# Mutating a minibinder against a metagenomic terminase

The target was a terminase from metagenomes, or possibly one domain of it: MKFKLNEIRLATEGLSEILQKELPVKTAYWLARFLSKVEAENASMEKARMNLIKKHAKKDKEGNPVFILDKDGKSTSQYDIPDMEAFQNEFIELTNEEVEIDFKPIKLEQLGDINLKPIILAKLGKIIEE

The starting minibinder: GPSRELREAAAFWLRFQLLLELLRLALARQAGEESPEEFRERRRLREELSELDRGDDGPEFEAFLRRHLFAASPEDAFRALREFRRRA

Modelled complex:
């Protein structure tokens, strides 16, 4: 199935609600498989984000990306990006990509005997059928 | 302008990373493998996501969001967020 990143985000929001409830073991297994595929796509996005950060990061004399320093002069874990607008334009392009996730929708009955608000079903979107 | 779009992108990124971490812990709970520490972390992550949904934490948090889009990892951003909230 093809997903926009916002559709994946909404599905993960819906999952965060249903996973607070007791689910059939088999259903939880299939949802874990979906999450694994989403995490794999996120790992690819994180690699792309990091490459983009290092492209735009301020460099020291040796050509290494530098971190911002805090008020005490200690290194933070945030890279120093002088041209934020250039980064932003490229990052937004990354976030507009669609991804292919090999996942068979779960039938609503497979969630067991749980009560769901219609808004939660809408957020789950196409990962739930019927 | 550009500053608003960067803020929105940073909020989206941070929120999504928190959601993925929350879901990992929630699945561990479904498997019956959740420790007391993981239970507290799952509750904390839900609270953080609820606060992000409100989106009205003022200029100090907006500056935090923009800066943490450039974090070396989601884990570094999570640690920084906990520290930011603890000081508030």
């Amino acid at each position: 199935m093809k997903f926009k990143l916002n559709e994946i985000r909404l599905a993960t929001e819906g999952l965060s609600e249903i996973l607070q409830k007791e689910l059939p073991v088999k259903t939880a297994y299939w949802l874990a498989r979906f999450l694994s595929k989403v995490e794999a796509e996120n790992a690819s996005m994180e690699k792309a984000r990091m490459n983009l950060i290092k492209k735009h990061a301020k460099k020291d004399k040796e050509g290494n990306p530098v971190f911002i320093l805090d008020k005490d002069g200690k290194s933070t874990s945030q890279y120093d990006i002088p041209d934020m607008e250039a980064f932003q334009n490229e990052f937004i392009e990354l976030t507009n990509e669609e991804v292919e996730i090999d996942f068979k929708p779960i039938k609503l009955e497979q969630l067991g005997d749980i009560n769901l608000k219609p808004i939660i079903l809408a957020k789950l979107g196409k990962i739930i059928e019927e | 302008g550009p500053s608003r779009e960067l803020r929105e992108a940073a909020a989206f990124w941070l929120r999504f990373q928190l959601l993925l971490e929350l879901l990992r812990l929630a699945l561990a709970r479904q498997a019956g493998e959740e420790s007391p520490e993981e239970f507290r972390e799952r509750r904390r992550l839900r609270e953080e996501l609820s606060e992000l949904d409100r989106g009205d934490d003022g200029p100090e948090f907006e500056a935090f969001l923009r800066r943490h889009l450039f974090a070396a990892s989601p884990e570094d951003a999570f640690r920084a967020l906990r520290e930011f909230r603890r000081r508030a």

All structures and binding outcomes here are computational predictions, untested by experiment.

## R15S/L23A/R67G/F70S

Binder R15 paired with target E13 but sat near the like-charged R9. L23 lay against target T12, L15, S16 and L35, R67 grazed Q78, and F70 covered I81, M84 and F87.

The mutant was predicted to improve binding and became the template. G67 made a backbone hydrogen bond to target Q78, while S70 kept the backbone pairing with target Y79 and added a side-chain bond to it. A23 touched less than leucine had. The added bonds and relief of charge repulsion may have helped, though no mutation was isolated.

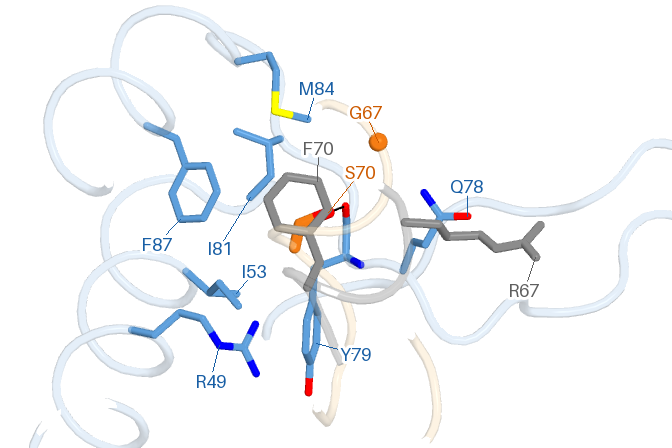
F70S and R67G near target Q78, Y79 and I81, with old side chains gray, new ones orange and target residues blue. The close-ups each come from a single predicted structure, whose polar contacts are dashed; the description keeps to bonds found in a majority of the models.

## L22F/A23V/R66Q/D76I

Binder L22 brushed target S16, A23 met S16 and L35, R66 rested on Q88, and D76 on S77.

This set was expected to reduce affinity sharply, leaving no reliable binding mode. Crowding near target S16 is one possibility, but the cause was unclear.

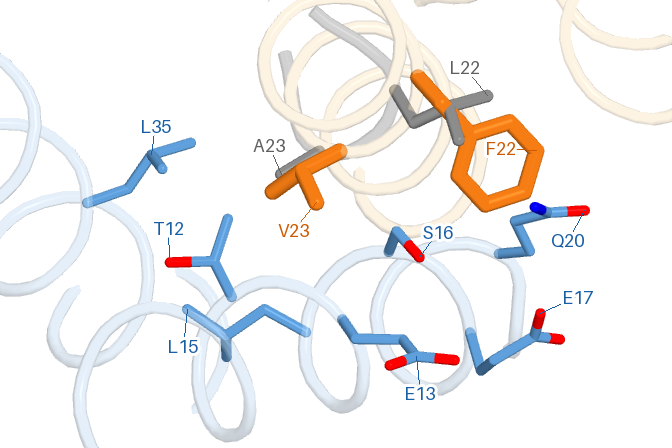
A23V and L22F, overlaid on the template's pose, near target S16 and L35.

## F12L/L19V

Both sites lay on the binder's first helix, F12 against target L5, R9 and M45, and L19 against R9, T12 and E13.

The pair was predicted to stabilize the complex and was carried forward. L12 traded target M45 for N6, V19 kept leucine's partners, and binder S15 gained a hydrogen bond to target R9. Smaller hydrophobic side chains may have let the helix settle better.

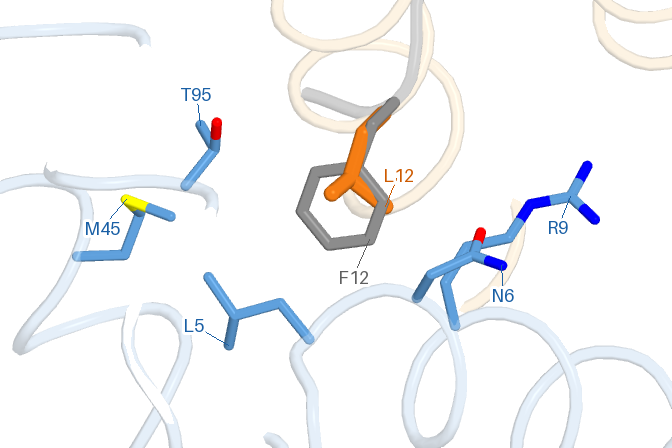
F12L beside target L5, N6, R9 and M45.

## W13K/P74N

Binder W13 hydrogen-bonded to target E46 and leaned on R49 and F91. P74, in the fourth helix, also touched E46.

Predicted binding was severely impaired, and no convincing complex emerged. Lysine would lack the broad aromatic face and bring positive charge toward target R49, although losing the rigid proline could also have mattered.

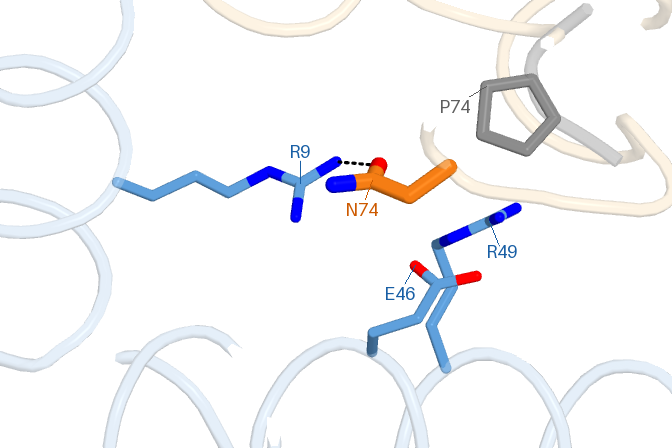
P74N near target E46 and R49.

## L6D/L69Y

Binder L6 contacted target Q88 and I92. L69, in the third helix, nestled against F87 and F91, its backbone bonded to R49.

The changes were predicted to be very harmful, with no dependable placement of the binder. This largely hydrophobic patch probably suited a charged aspartate or a bulky tyrosine poorly.

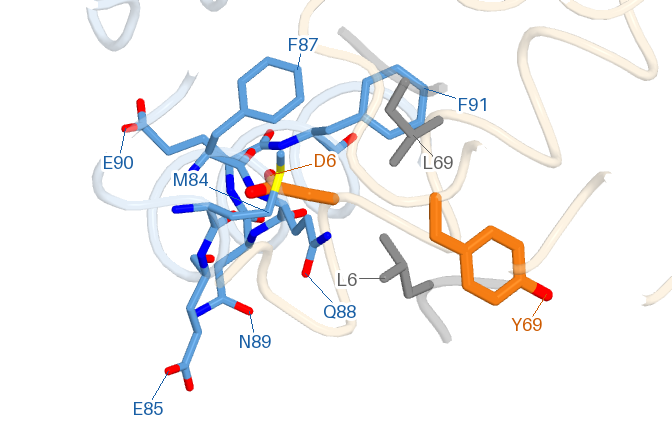
L69Y and L6D, overlaid on the template's pose, near target F87, Q88 and F91.

## F16Q/Q17E/L27Y/A71F

Binder F16 sat among target I8, R9, V38 and N42, and Q17 hydrogen-bonded to N42. L27 touched target L19, A32 and L35, while A71's backbone bonded to R49.

The mutant was predicted to destabilize the complex greatly, and its docking was uncertain. Replacing a well-surrounded aromatic ring with a polar amide was a plausible cause, among several.

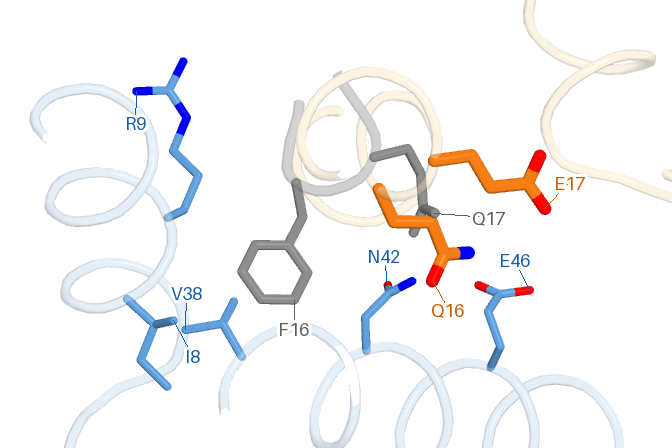
F16Q and Q17E, overlaid on the template's pose, near target I8, V38 and N42.

## A9G/V19L/L20R/R42Q

Binder A9 faced target F91, I92 and T95, and V19 met R9, T12 and E13. L20 lay on V38, E39 and N42, and R42 on Q20.

Expected affinity fell steeply, with no credible bound arrangement. Glycine may have loosened the helix, or arginine may have fitted poorly by target V38. Leucine 19 was a weaker suspect, since earlier designs had accommodated it.

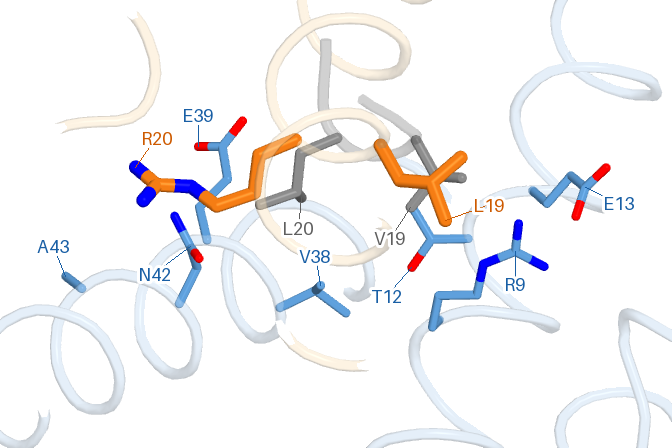
V19L and L20R, overlaid on the template's pose, near target T12, V38 and N42.

## Q30M/L49E/R66M/A72I

Binder Q30 hydrogen-bonded to the backbone of target L19 and K21. L49 touched target E13, R66 skimmed M84 and Q88, and A72 met F67 while pairing backbones with S77.

These mutations were predicted to impair binding badly, and the model found no trustworthy fit. Methionine could not make glutamine's hydrogen bonds, and E49 would probably repel target E13.

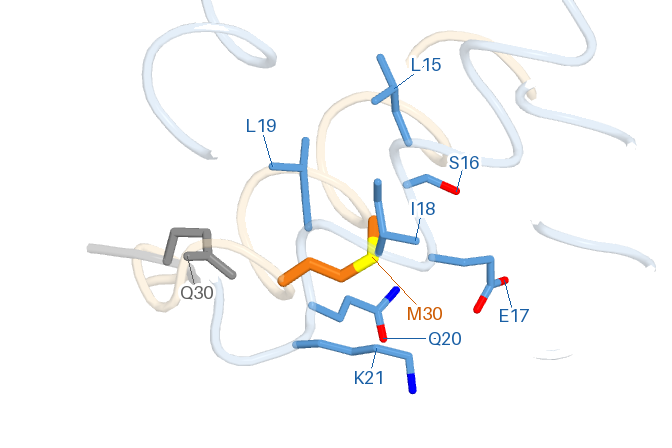
Q30M, overlaid on the template's pose, near target L19 and K21.

## L22I/A31R/H68Q/R87A

Binder H68 hydrogen-bonded to target Q78, and L22 grazed S16. A31 and R87 had no lasting contact with the target.

The combination was expected to enhance affinity and became the template. The new residues touched the target lightly at most, and Q68 lost the hydrogen bond. Elsewhere, binder R42 bonded to target Q20, Q30 reached A28 and A72 reached Y79, while other contacts disappeared. Any benefit seemed indirect.

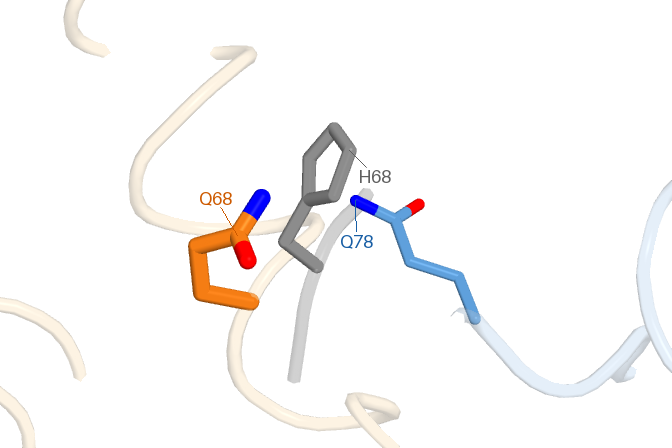
H68Q beside target Q78.

## E5Q/V19L/L27F/R42I

Binder E5 rested on target I92, V19 on T12 and E13, and L27 on L19, A32 and L35. R42 hydrogen-bonded to Q20.

The mutant was predicted to impair binding. Although the restored leucine 19 reached target R9, F27 lost L35, Q5 drew back from I92, and I42 could not bond to Q20. Those losses probably outweighed the gains.

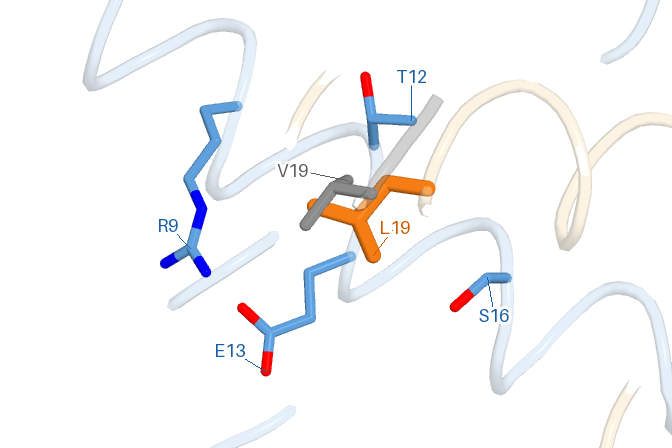
V19L beside target R9, T12 and E13.

## L18I/Q30R/D53A/G55S

Binder Q30 touched target L19, L23 and A28. D53 formed a salt bridge with target R9 but lay near the like-charged E13. L18 and G55 made no steady contact.

The changes were predicted to be harmless but no real help, so the template stayed. R30 bonded to the backbone of target L19 and K21, while A53 gave up both attraction and repulsion. Binder R42 and R46 also lost polar contacts, so the effects may have cancelled.

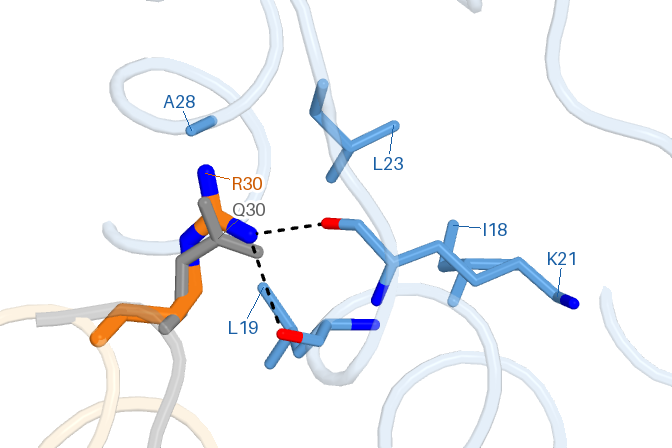
Q30R near target L19, K21, L23 and A28.

## E5L/R24I/A71V/P74V

Binder E5 lay on target I92, and R24 formed a salt bridge with E39. A71's backbone bonded to target R49, and P74 brushed E46 and R49.

This set was predicted to destabilize the complex severely, leaving the binder's position unresolved. Losing the salt bridge or disturbing the loop around A71 could have been responsible.

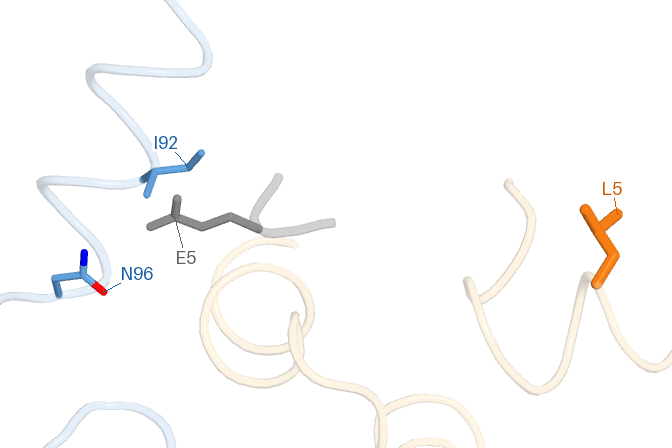
E5L, overlaid on the template's pose, near target I92 and N96.

## A23T/L69I

Binder A23 touched target S16 and L35. L69 sat against F87 and F91, with a backbone bond to R49.

Predicted binding was essentially unchanged, and the template was retained. T23 bonded to the backbone of target T12 and reached L15, while I69 kept leucine's contacts and added Q88. Both sites apparently tolerated modest branched side chains, but extra contacts brought no clear gain.

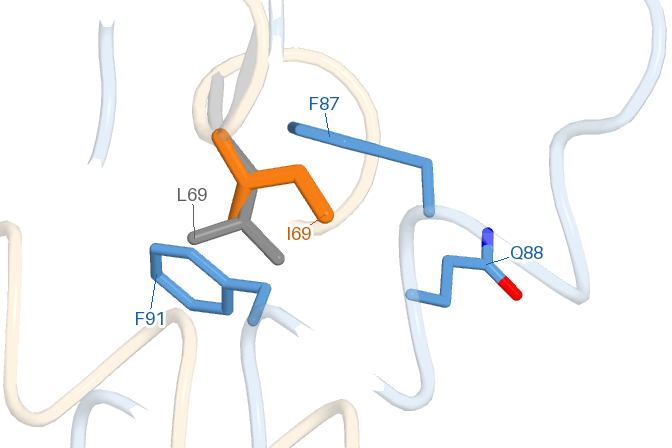
L69I against target F87, Q88 and F91.

## L12R/A26N

Binder L12 lay against target L5, N6 and R9, and A26 against S16 and L19.

Affinity was expected to drop. N26 gained a hydrogen bond to the backbone of target S16, but R12 lost leucine's packing and placed a positive charge beside target R9. That mismatch was the likelier cause.

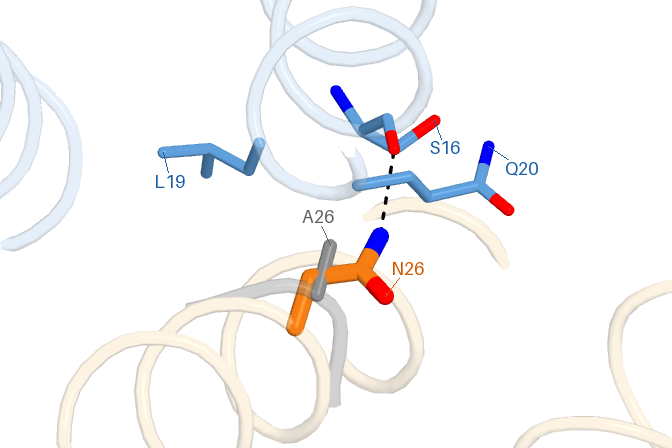
A26N near target S16, L19 and Q20.

## S15E/F16W/D53Y/A72W

Binder S15 grazed target R9, and D53 formed a salt bridge with it. F16 sat among target L5, I8, R9, V38 and N42, and A72 met F67, S77 and Y79.

The mutant was predicted to be highly harmful, yielding no well-defined complex. Added bulk was a possible reason, particularly tryptophan in a loop that ran close to the target's backbone.

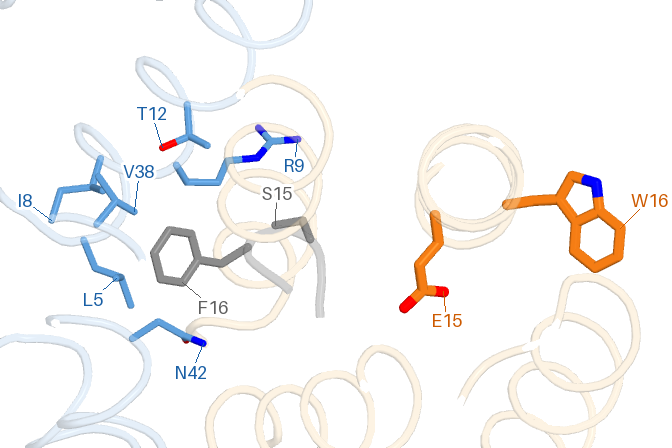
F16W and S15E, overlaid on the template's pose, near target I8, R9 and V38.

## F16W/V19A/A23G/L27R

Along the binder's first helix, F16 occupied its site by target I8 and V38, V19 touched T12 and E13, A23 met S16 and L35, and L27 covered L19, A32 and L35.

These mutations were predicted to impair binding. W16 kept phenylalanine's partners, suggesting that it alone had not undone the previous mutant. A19 and G23 touched less, and R27 abandoned target L19 and A32 while forming a salt bridge with E39. Thinner packing probably outweighed that bridge.

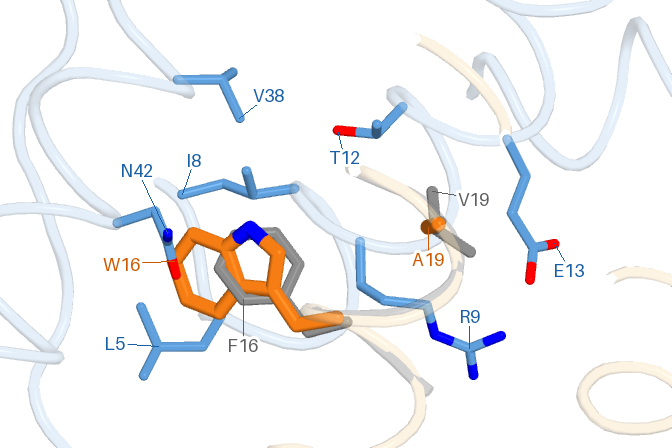
F16W and V19A near target I8, T12, E13 and V38.

## L6M/F16P/A26F/L69N

Binder L6 contacted target Q88 and I92, F16 lay between I8 and V38, A26 touched S16 and L19, and L69 rested on F87 and F91.

A large reduction in affinity was expected, with no stable docking predicted. Proline likely disrupted the first helix, and asparagine would cover the target's aromatic rings poorly.

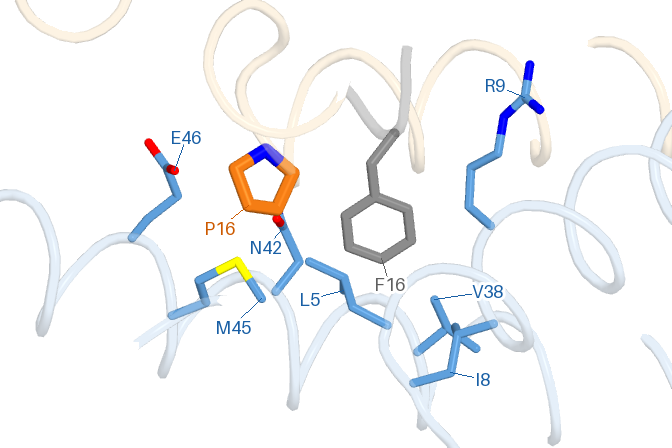
F16P, overlaid on the template's pose, near target I8, V38 and N42.

## What the predictions favor

The best design combined R15S/L23A/R67G/F70S, F12L/L19V and L22I/A31R/H68Q/R87A. It had a confidently modelled interface and was predicted to bind far better than the start.

Its sequence: GPSRELREAAALWLSFQLVLEIARLALARQRGEESPEEFRERRRLREELSELDRGDDGPEFEAFLRGQLSAASPEDAFRALREFRRAA

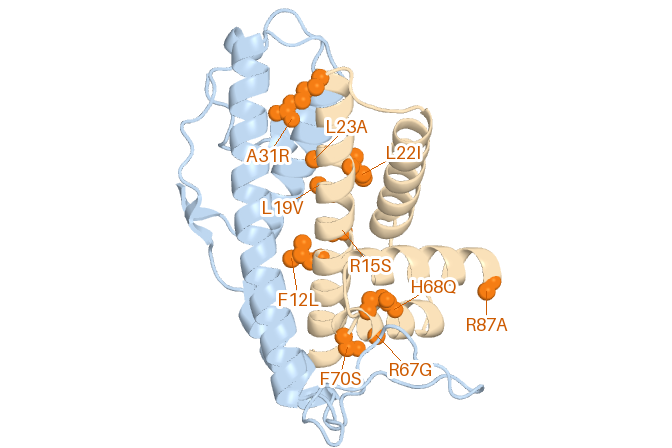
The final complex, with the target pale blue, the binder pale orange and side chains changed from the start as orange spheres.

Because mutations came in groups, preferences at single positions remain inferences. The predictions favor a hydrophobic face on the binder's first helix: moderate aliphatic side chains at 6, 12, 19, 20 and 27, and aromatics at 13 and 16. Alanine or threonine suited position 23. On the third helix, leucine or isoleucine at 69 covered target F87 and F91, followed by small residues at 70 to 72 whose backbone bonded to target Y79, R49 and S77.

Around this core, the models favor polar partners: binder Q17 for target N42, R24 for E39, R42 for Q20, and glutamine or arginine at 30 for the region around target L19. They disfavor positive charge at 12 or 15 beside target R9, charged replacements for the core hydrophobic residues, glycine or proline within the first helix, and bulky side chains at 71 and 72.